The target is a bacterial SnoaL-like domain-containing protein, possibly just one domain of it.

Target sequence: MQQVLGQGFYGADYALTTNIQRDGHARRVDCNARLWRDAMNEQAIREALNTHWRASADGDLDAEHTIYADDAICDYPQSGERIHGRINLQALRGHHPGKPSGFAIRRIQGEGNLWITEYTINYQGRIAYTVSVMEFREGKVVHETQYFADPFEAPDWRSQWVERTA

Starting minibinder sequence: SREEKILKILNELNINQLKIIAAFLFKALGFLTDSEYKFIMASLSDEEDKKRAEEKFKELQKKIKNEEDAKDALELVFEVIYEKEKKQ

Predicted starting complex, target first:
Amino acid sequence: MQQVLGQGFYGADYALTTNIQRDGHARRVDCNARLWRDAMNEQAIREALNTHWRASADGDLDAEHTIYADDAICDYPQSGERIHGRINLQALRGHHPGKPSGFAIRRIQGEGNLWITEYTINYQGRIAYTVSVMEFREGKVVHETQYFADPFEAPDWRSQWVERTA
Amino acid sequence: SREEKILKILNELNINQLKIIAAFLFKALGFLTDSEYKFIMASLSDEEDKKRAEEKFKELQKKIKNEEDAKDALELVFEVIYEKEKKQ
């Protein structure tokens, strides 16, 4: 599979000679190729994230942590904690004292290598509203920041401007 | 013509197989590092699709003699994907 074309085809100078006096066809392919490569990388990241969150919801720690680089860093800014390395992160998550009863993704969104997931974790009726910010490099998460929020009562002073959601 | 022969090959393939062909061409043209290629190919994983794409790529390579031919083939891959996506 890796040897699809001859050695001469890989010549760097060959690419430099294809640009100016050709019809717009060659330039259009170069522009489209970069855009298509970026779209395929985005699709690959979405697939990796879907696998990651599915594994997290299922409690499959090994599958959940395949997305991370070995030296990935995870920050919990609300507690001032930083976890160094995939092994430490997996160990931390495997020792969590509670088991979630539900896990719901609201949105996965990103561009390039920066991705955000909004989701909730249900701990037997207690909802944690969670945001995960992930930075990718070469197909692996190298940095994740997680925020965990408890619900709070809607204050009365806003009532005339809001609609209540479930 | 060469274009017609290439299109005949590409039109036999499904969209996932065509994306695999595109990844082969990207790698060959130097648009992907080894790491990027592996990451993208994992997202396109279907063993039957990989086997068929590899077989058809061997036929396609007989029509490609240089970098310009490879770029032309890649554009045809995009066009065929676009046409097939419209029919879905």

Every structure and binding effect described here is a computed prediction, and nothing has been measured.

## Step 1: Y37K + E68L

The binder's Tyr37, in helix 3, has no steady contact with the target, while its Glu68, in helix 5, forms a salt bridge with target Arg22. Replacing both leaves predicted affinity about the same, so the starting design stays.

Lys37 makes no lasting contact either, and Leu68 only grazes target His25. The binder shifts, and its Phe31 meets target Arg34, which may offset the lost salt bridge.

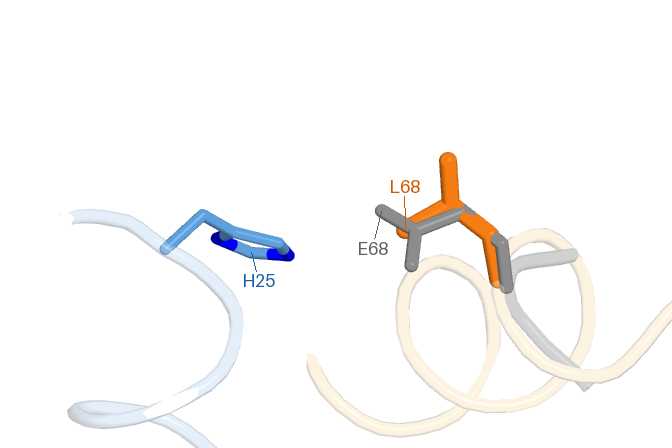
E68L beside target His25, with the old side chain in gray, the new one in orange and target residues in blue. Throughout, dashed lines are the polar contacts of just the one model drawn; only those that persist from model to model count as bonds in the text.

## Step 2: F57Y

Phe57, in the binder's helix 4, has no lasting hold on the target. Adding a hydroxyl group is expected to make little difference and is not kept.

The pose shifts, bringing binder Ile81 against target Tyr10, but Tyr57 itself finds no partner.

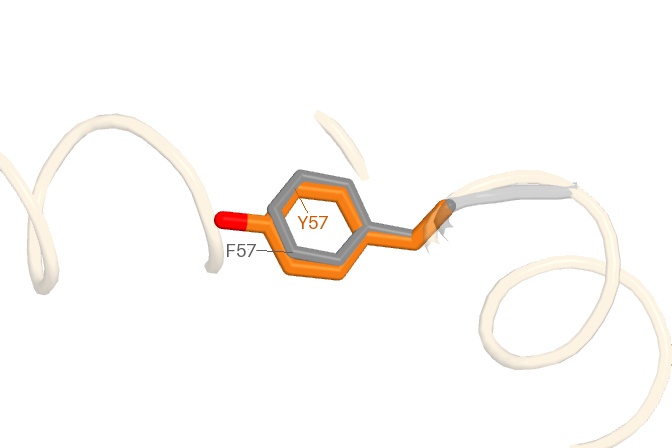
F57Y, with no target residue close enough to draw.

## Step 3: A28W

The binder's Ala28 sits in helix 2 without a steady target contact. Tryptophan leaves predicted binding essentially unchanged, so alanine stays.

Although the binder moves, the large ring never settles against the target. Bulk probably needs a surface to cover before it can help.

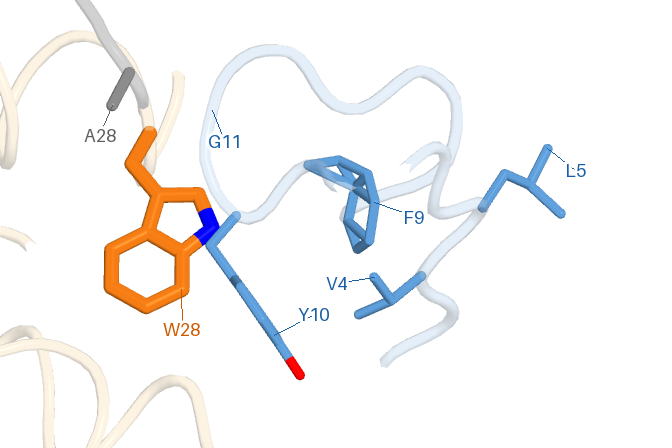
A28W with target Val4, Leu5, Phe9, Tyr10 and Gly11.

## Step 4: E75D + F78R

In the binder's helix 5, Glu75 packs against target Val29, and Phe78 against target Asn32 and Trp36. The pair brings no clear predicted gain or loss and is set aside.

The shorter Asp75 only brushes target Val29 and Asn32. Arg78 still lies against Trp36, as does binder Leu74 in the shifted pose. Arginine's long chain and flat tip may partly stand in for a ring.

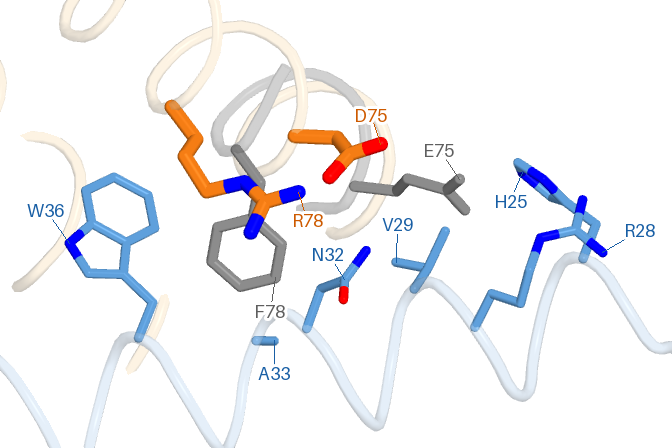
E75D + F78R with target His25, Arg28, Val29, Asn32, Ala33 and Trp36.

## Step 5: Q61M

Gln61, in the binder's helix 4, makes no consistent target contact. With methionine, predicted affinity stays level, and the substitution is dropped.

The variant's placement is too uncertain to say what Met61 touches.

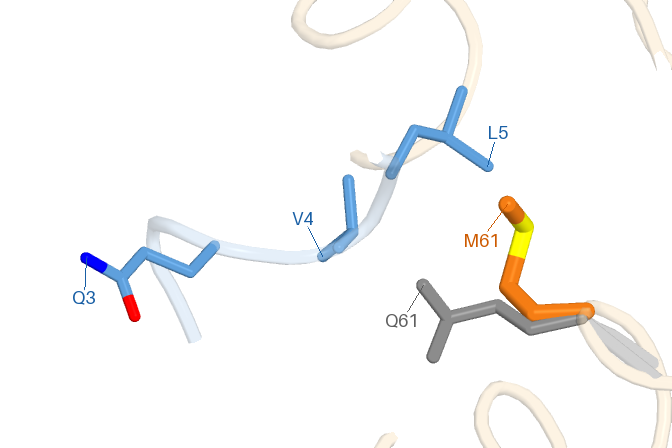
Q61M with target Gln3, Val4 and Leu5.

## Step 6: E54N

Glu54 is another helix 4 residue of the binder without a regular target partner. Removing its charge is predicted to neither strengthen nor weaken binding, so glutamate stays.

The pose shifts, but Asn54 remains outside the interface, which probably explains the indifference.

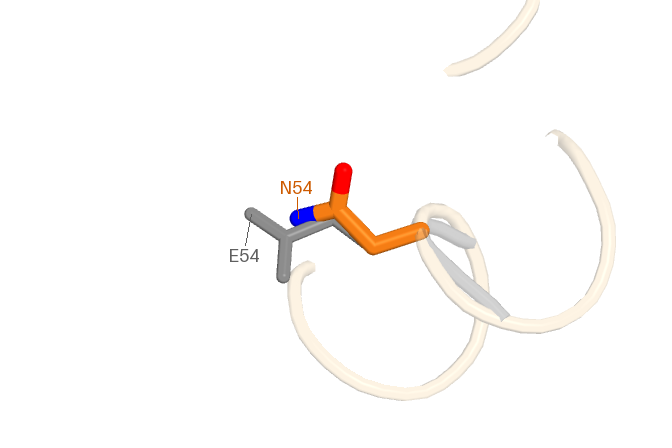
E54N, with no target residue within drawing range.

## Step 7: D72N

From helix 5, binder Asp72 forms a hydrogen bond with target His25. Its neutral counterpart is predicted to bind about as tightly and is not adopted.

In the shifted pose, Asn72 only skims His25, suggesting that the hydrogen bond contributes little.

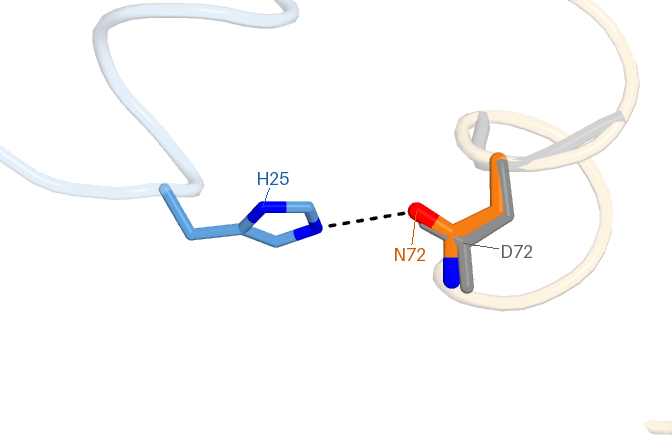
D72N beside target His25.

## Step 8: F26W + E75T

The binder's Phe26, in helix 2, rests against target Ala33, Trp36 and Arg37, while its Glu75 touches target Val29. Together, these substitutions are predicted to weaken binding, and both are discarded.

No reliable pose emerges. Tryptophan may be too bulky at 26, or the branched threonine may suit helix 5 poorly, but the effects cannot be separated.

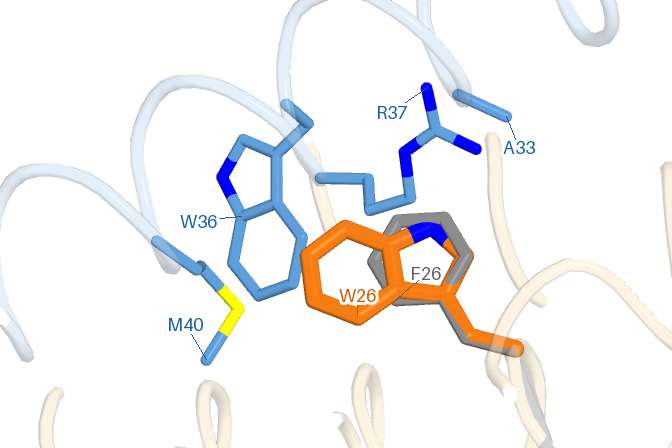
F26W with target Ala33, Trp36, Arg37 and Met40.

## Step 9: F24Y + D72H

Binder Phe24, in helix 2, has no steady target contact, and binder Asp72 has its hydrogen bond to target His25. Predicted affinity holds steady with both replaced, so neither substitution is kept.

Tyr24 gains no partner, and His72 makes only glancing contact with target His25. Again, the hydrogen bond looks dispensable.

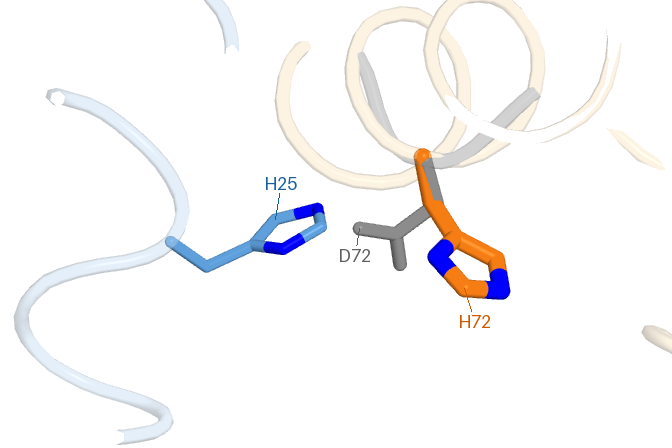
D72H beside target His25.

## Step 10: L29K + F31Y

The binder's Leu29, in helix 2, makes no lasting target contact. Its Phe31, in the following loop, packs against target Ala33. The pair is expected to neither help nor hurt, and the starting design remains the best design so far.

Lys29 stays unengaged as the pose shifts. Tyr31 keeps the Ala33 contact and adds a hydrogen bond to target Asp30, plus a backbone hydrogen bond with target Arg37. These bonds may simply replace ones made with water.

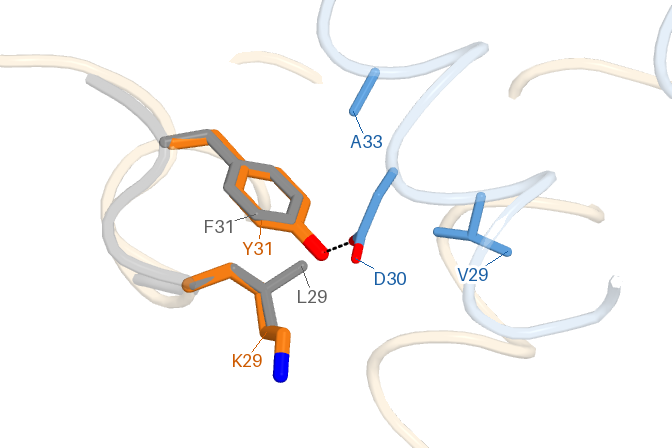
L29K + F31Y with target Val29, Asp30 and Ala33.

## Step 11: E67D

Glu67, in the binder's helix 5, just reaches target Tyr14. Shortening it has no appreciable effect on predicted affinity, so it stays as it was.

The binder shifts and Asp67 grazes target Leu5 instead. Neither fleeting contact seems to matter much.

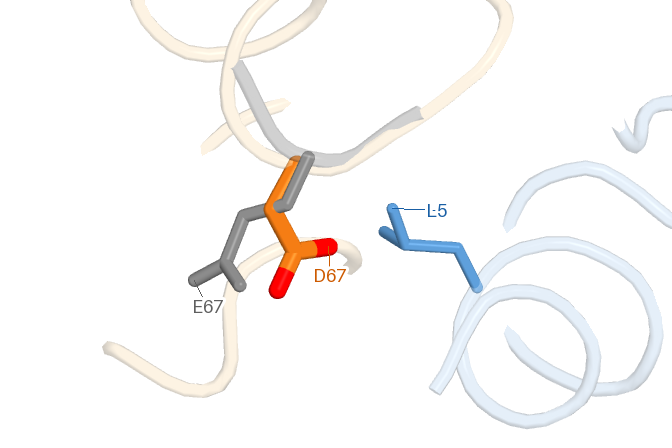
E67D beside target Leu5.

## Step 12: F39N

In helix 3, binder Phe39 lies against target Ala44, Ile45 and Gly139. The asparagine variant is predicted to bind more weakly and is dropped.

Its pose is uncertain, but the substitution stands alone, so the predicted loss traces to this position. A small polar amide probably cannot cover this nonpolar patch as a ring does.

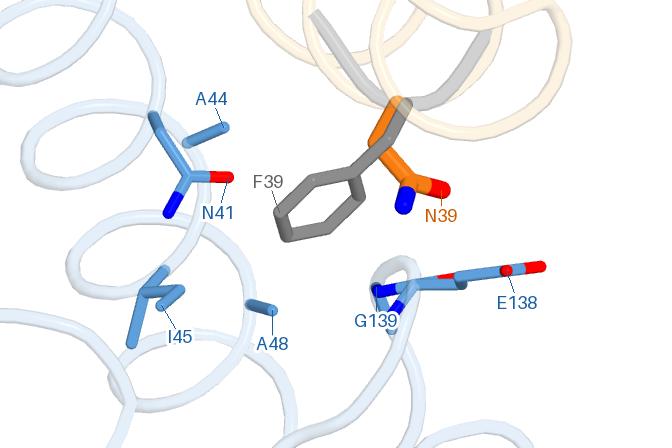
F39N with target Asn41, Ala44, Ile45, Ala48, Glu138 and Gly139.

## Step 13: F39S + F78S

Serine replaces both binder Phe39, on that same patch, and binder Phe78, which touches target Asn32 and Trp36. Predicted affinity decreases, so both rings stay.

The variant cannot be placed with confidence. Lost nonpolar packing is the likely cause, though step 12 suggests that removing Phe39 could be enough by itself.

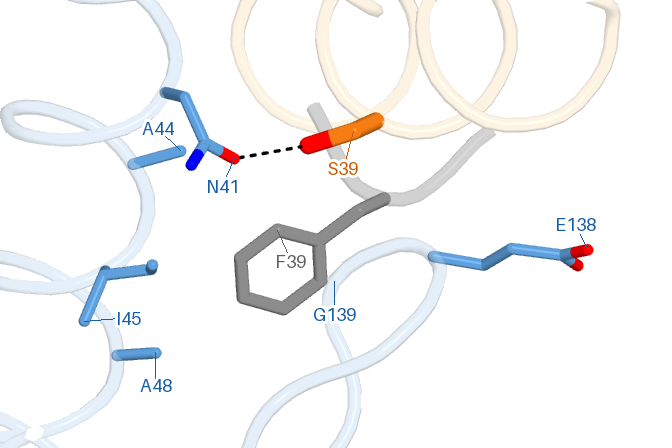
F39S with target Asn41, Ala44, Ile45, Ala48, Glu138 and Gly139.

## Step 14: Q61V + N66R

Neither the binder's Gln61 nor its loop residue Asn66 holds a steady target contact. Predicted binding is much the same after the swap, which is not carried forward.

Without a dependable pose, the new side chains' contacts are unknown.

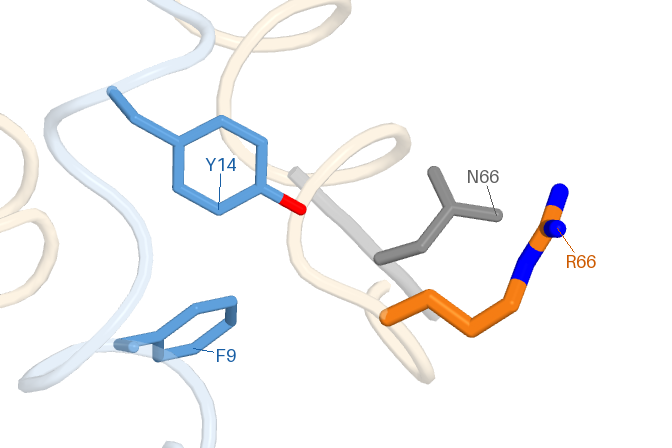
N66R with target Phe9 and Tyr14.

## Step 15: S35A

Binder Ser35, in helix 3, packs against target Glu138 and forms a hydrogen bond with it. Alanine is predicted to bind more tightly, making this the best design so far.

The pose shifts, and Ala35 keeps the packing without the hydrogen bond. The contacts alone don't explain the predicted gain, though alanine's preference for helices may steady this part of the binder.

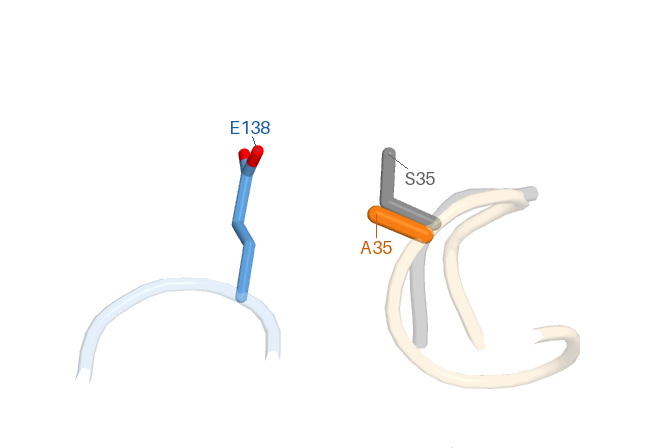
S35A beside target Glu138.

## Step 16: A22F

The binder's Ala22, in helix 2, only brushes target Met40. Phenylalanine brings a large predicted gain and joins S35A in the best design so far.

Phe22 packs against target Phe9, Tyr10, Trp36 and Met40, apparently filling an aromatic, nonpolar hollow that a methyl group leaves empty. The binder also resettles: its Phe26 and Phe31 reach target Val29, and its Glu68 forms a salt bridge with target Arg27.

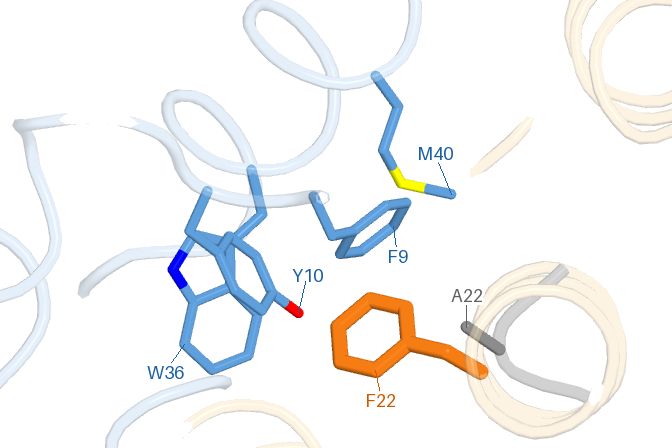
A22F with target Phe9, Tyr10, Trp36 and Met40.

## Step 17: K71A + F78D

In the current pose, binder Lys71, in helix 5, lies against target Arg27 and Val29 and forms a salt bridge with Asp30. Binder Phe78 touches target Tyr10, Tyr14, Arg28 and Trp36. Predicted affinity decreases sharply when both are replaced, so the pair is discarded.

No trustworthy pose remains. Alanine cannot make the salt bridge, and a short, charged aspartate probably suits the aromatic surroundings poorly. Either or both could be responsible.

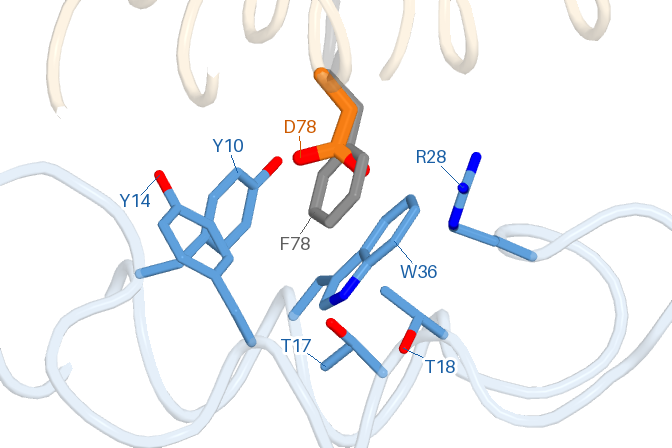
F78D with target Tyr10, Tyr14, Thr17, Thr18, Arg28 and Trp36.

## Step 18: F26M + E75W

Binder Phe26 now touches target Val29, Ala33, Trp36, Arg37 and Met40. Binder Glu75 lies against target Arg28, making a salt bridge with it and a hydrogen bond to its backbone. This pair is predicted to strengthen binding and is carried forward.

Met26 keeps the contacts with target Trp36, Arg37 and Met40, while Trp75 spreads across target Tyr14, His25, Arg28, Val29 and Trp36. The pose shifts, and the binder's Glu68 and Asp72 lose salt bridges to target Arg27. Broad packing may outweigh the lost charge pairs, but neither substitution can be credited alone.

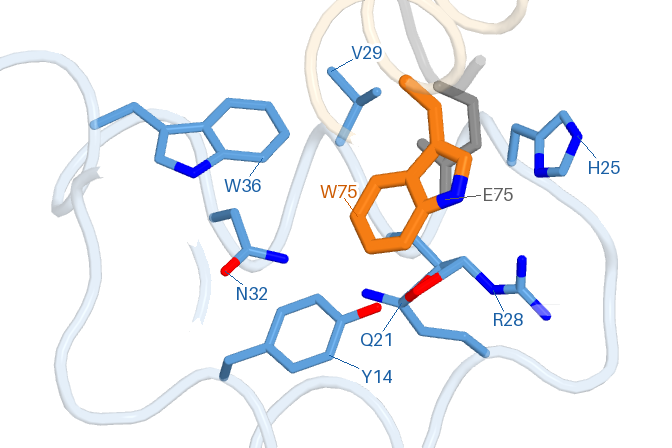
E75W with target Tyr14, Gln21, His25, Arg28, Val29, Asn32 and Trp36.

## What this target wants

The best design overall carries A22F + F26M + S35A + E75W. It has a confidently modelled interface and is predicted to bind far more tightly than the starting design.

Final sequence: SREEKILKILNELNINQLKIIFAFLMKALGFLTDAEYKFIMASLSDEEDKKRAEEKFKELQKKIKNEEDAKDALWLVFEVIYEKEKKQ

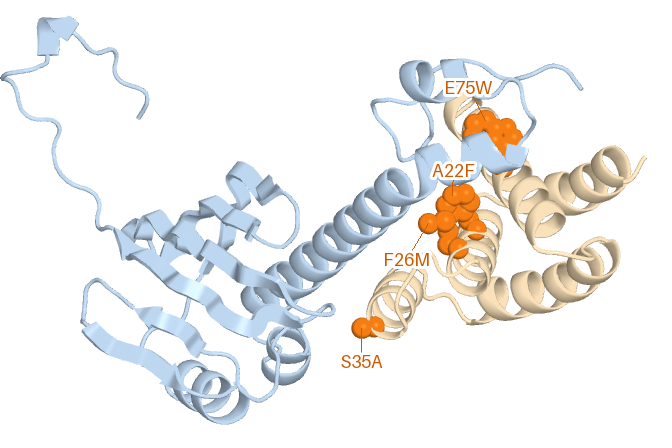
The final complex, with the target in pale blue, the binder in pale orange and the changed side chains as orange spheres.

The predictions favor nonpolar packing around the target's Trp36. The clearest case is phenylalanine at binder position 22, which also reaches target Phe9, Tyr10 and Met40. Methionine at 26 and tryptophan at 75 are favored as a pair, and binder Leu74 and Phe78 complete the cluster.

On the binder's helix 3, the predictions favor phenylalanine at 39, covering target Ala44, Ile45, Ala48 and Gly139, and alanine over serine at 35. Binder Lys71 retains its salt bridge to target Asp30 and seems worth keeping, though it is never changed alone.

They argue against small polar side chains at binder position 39, and against the pairs K71A + F78D and F26W + E75T. Extra hydrogen bonds at the edge, or new side chains that find no target surface, bring no clear predicted benefit.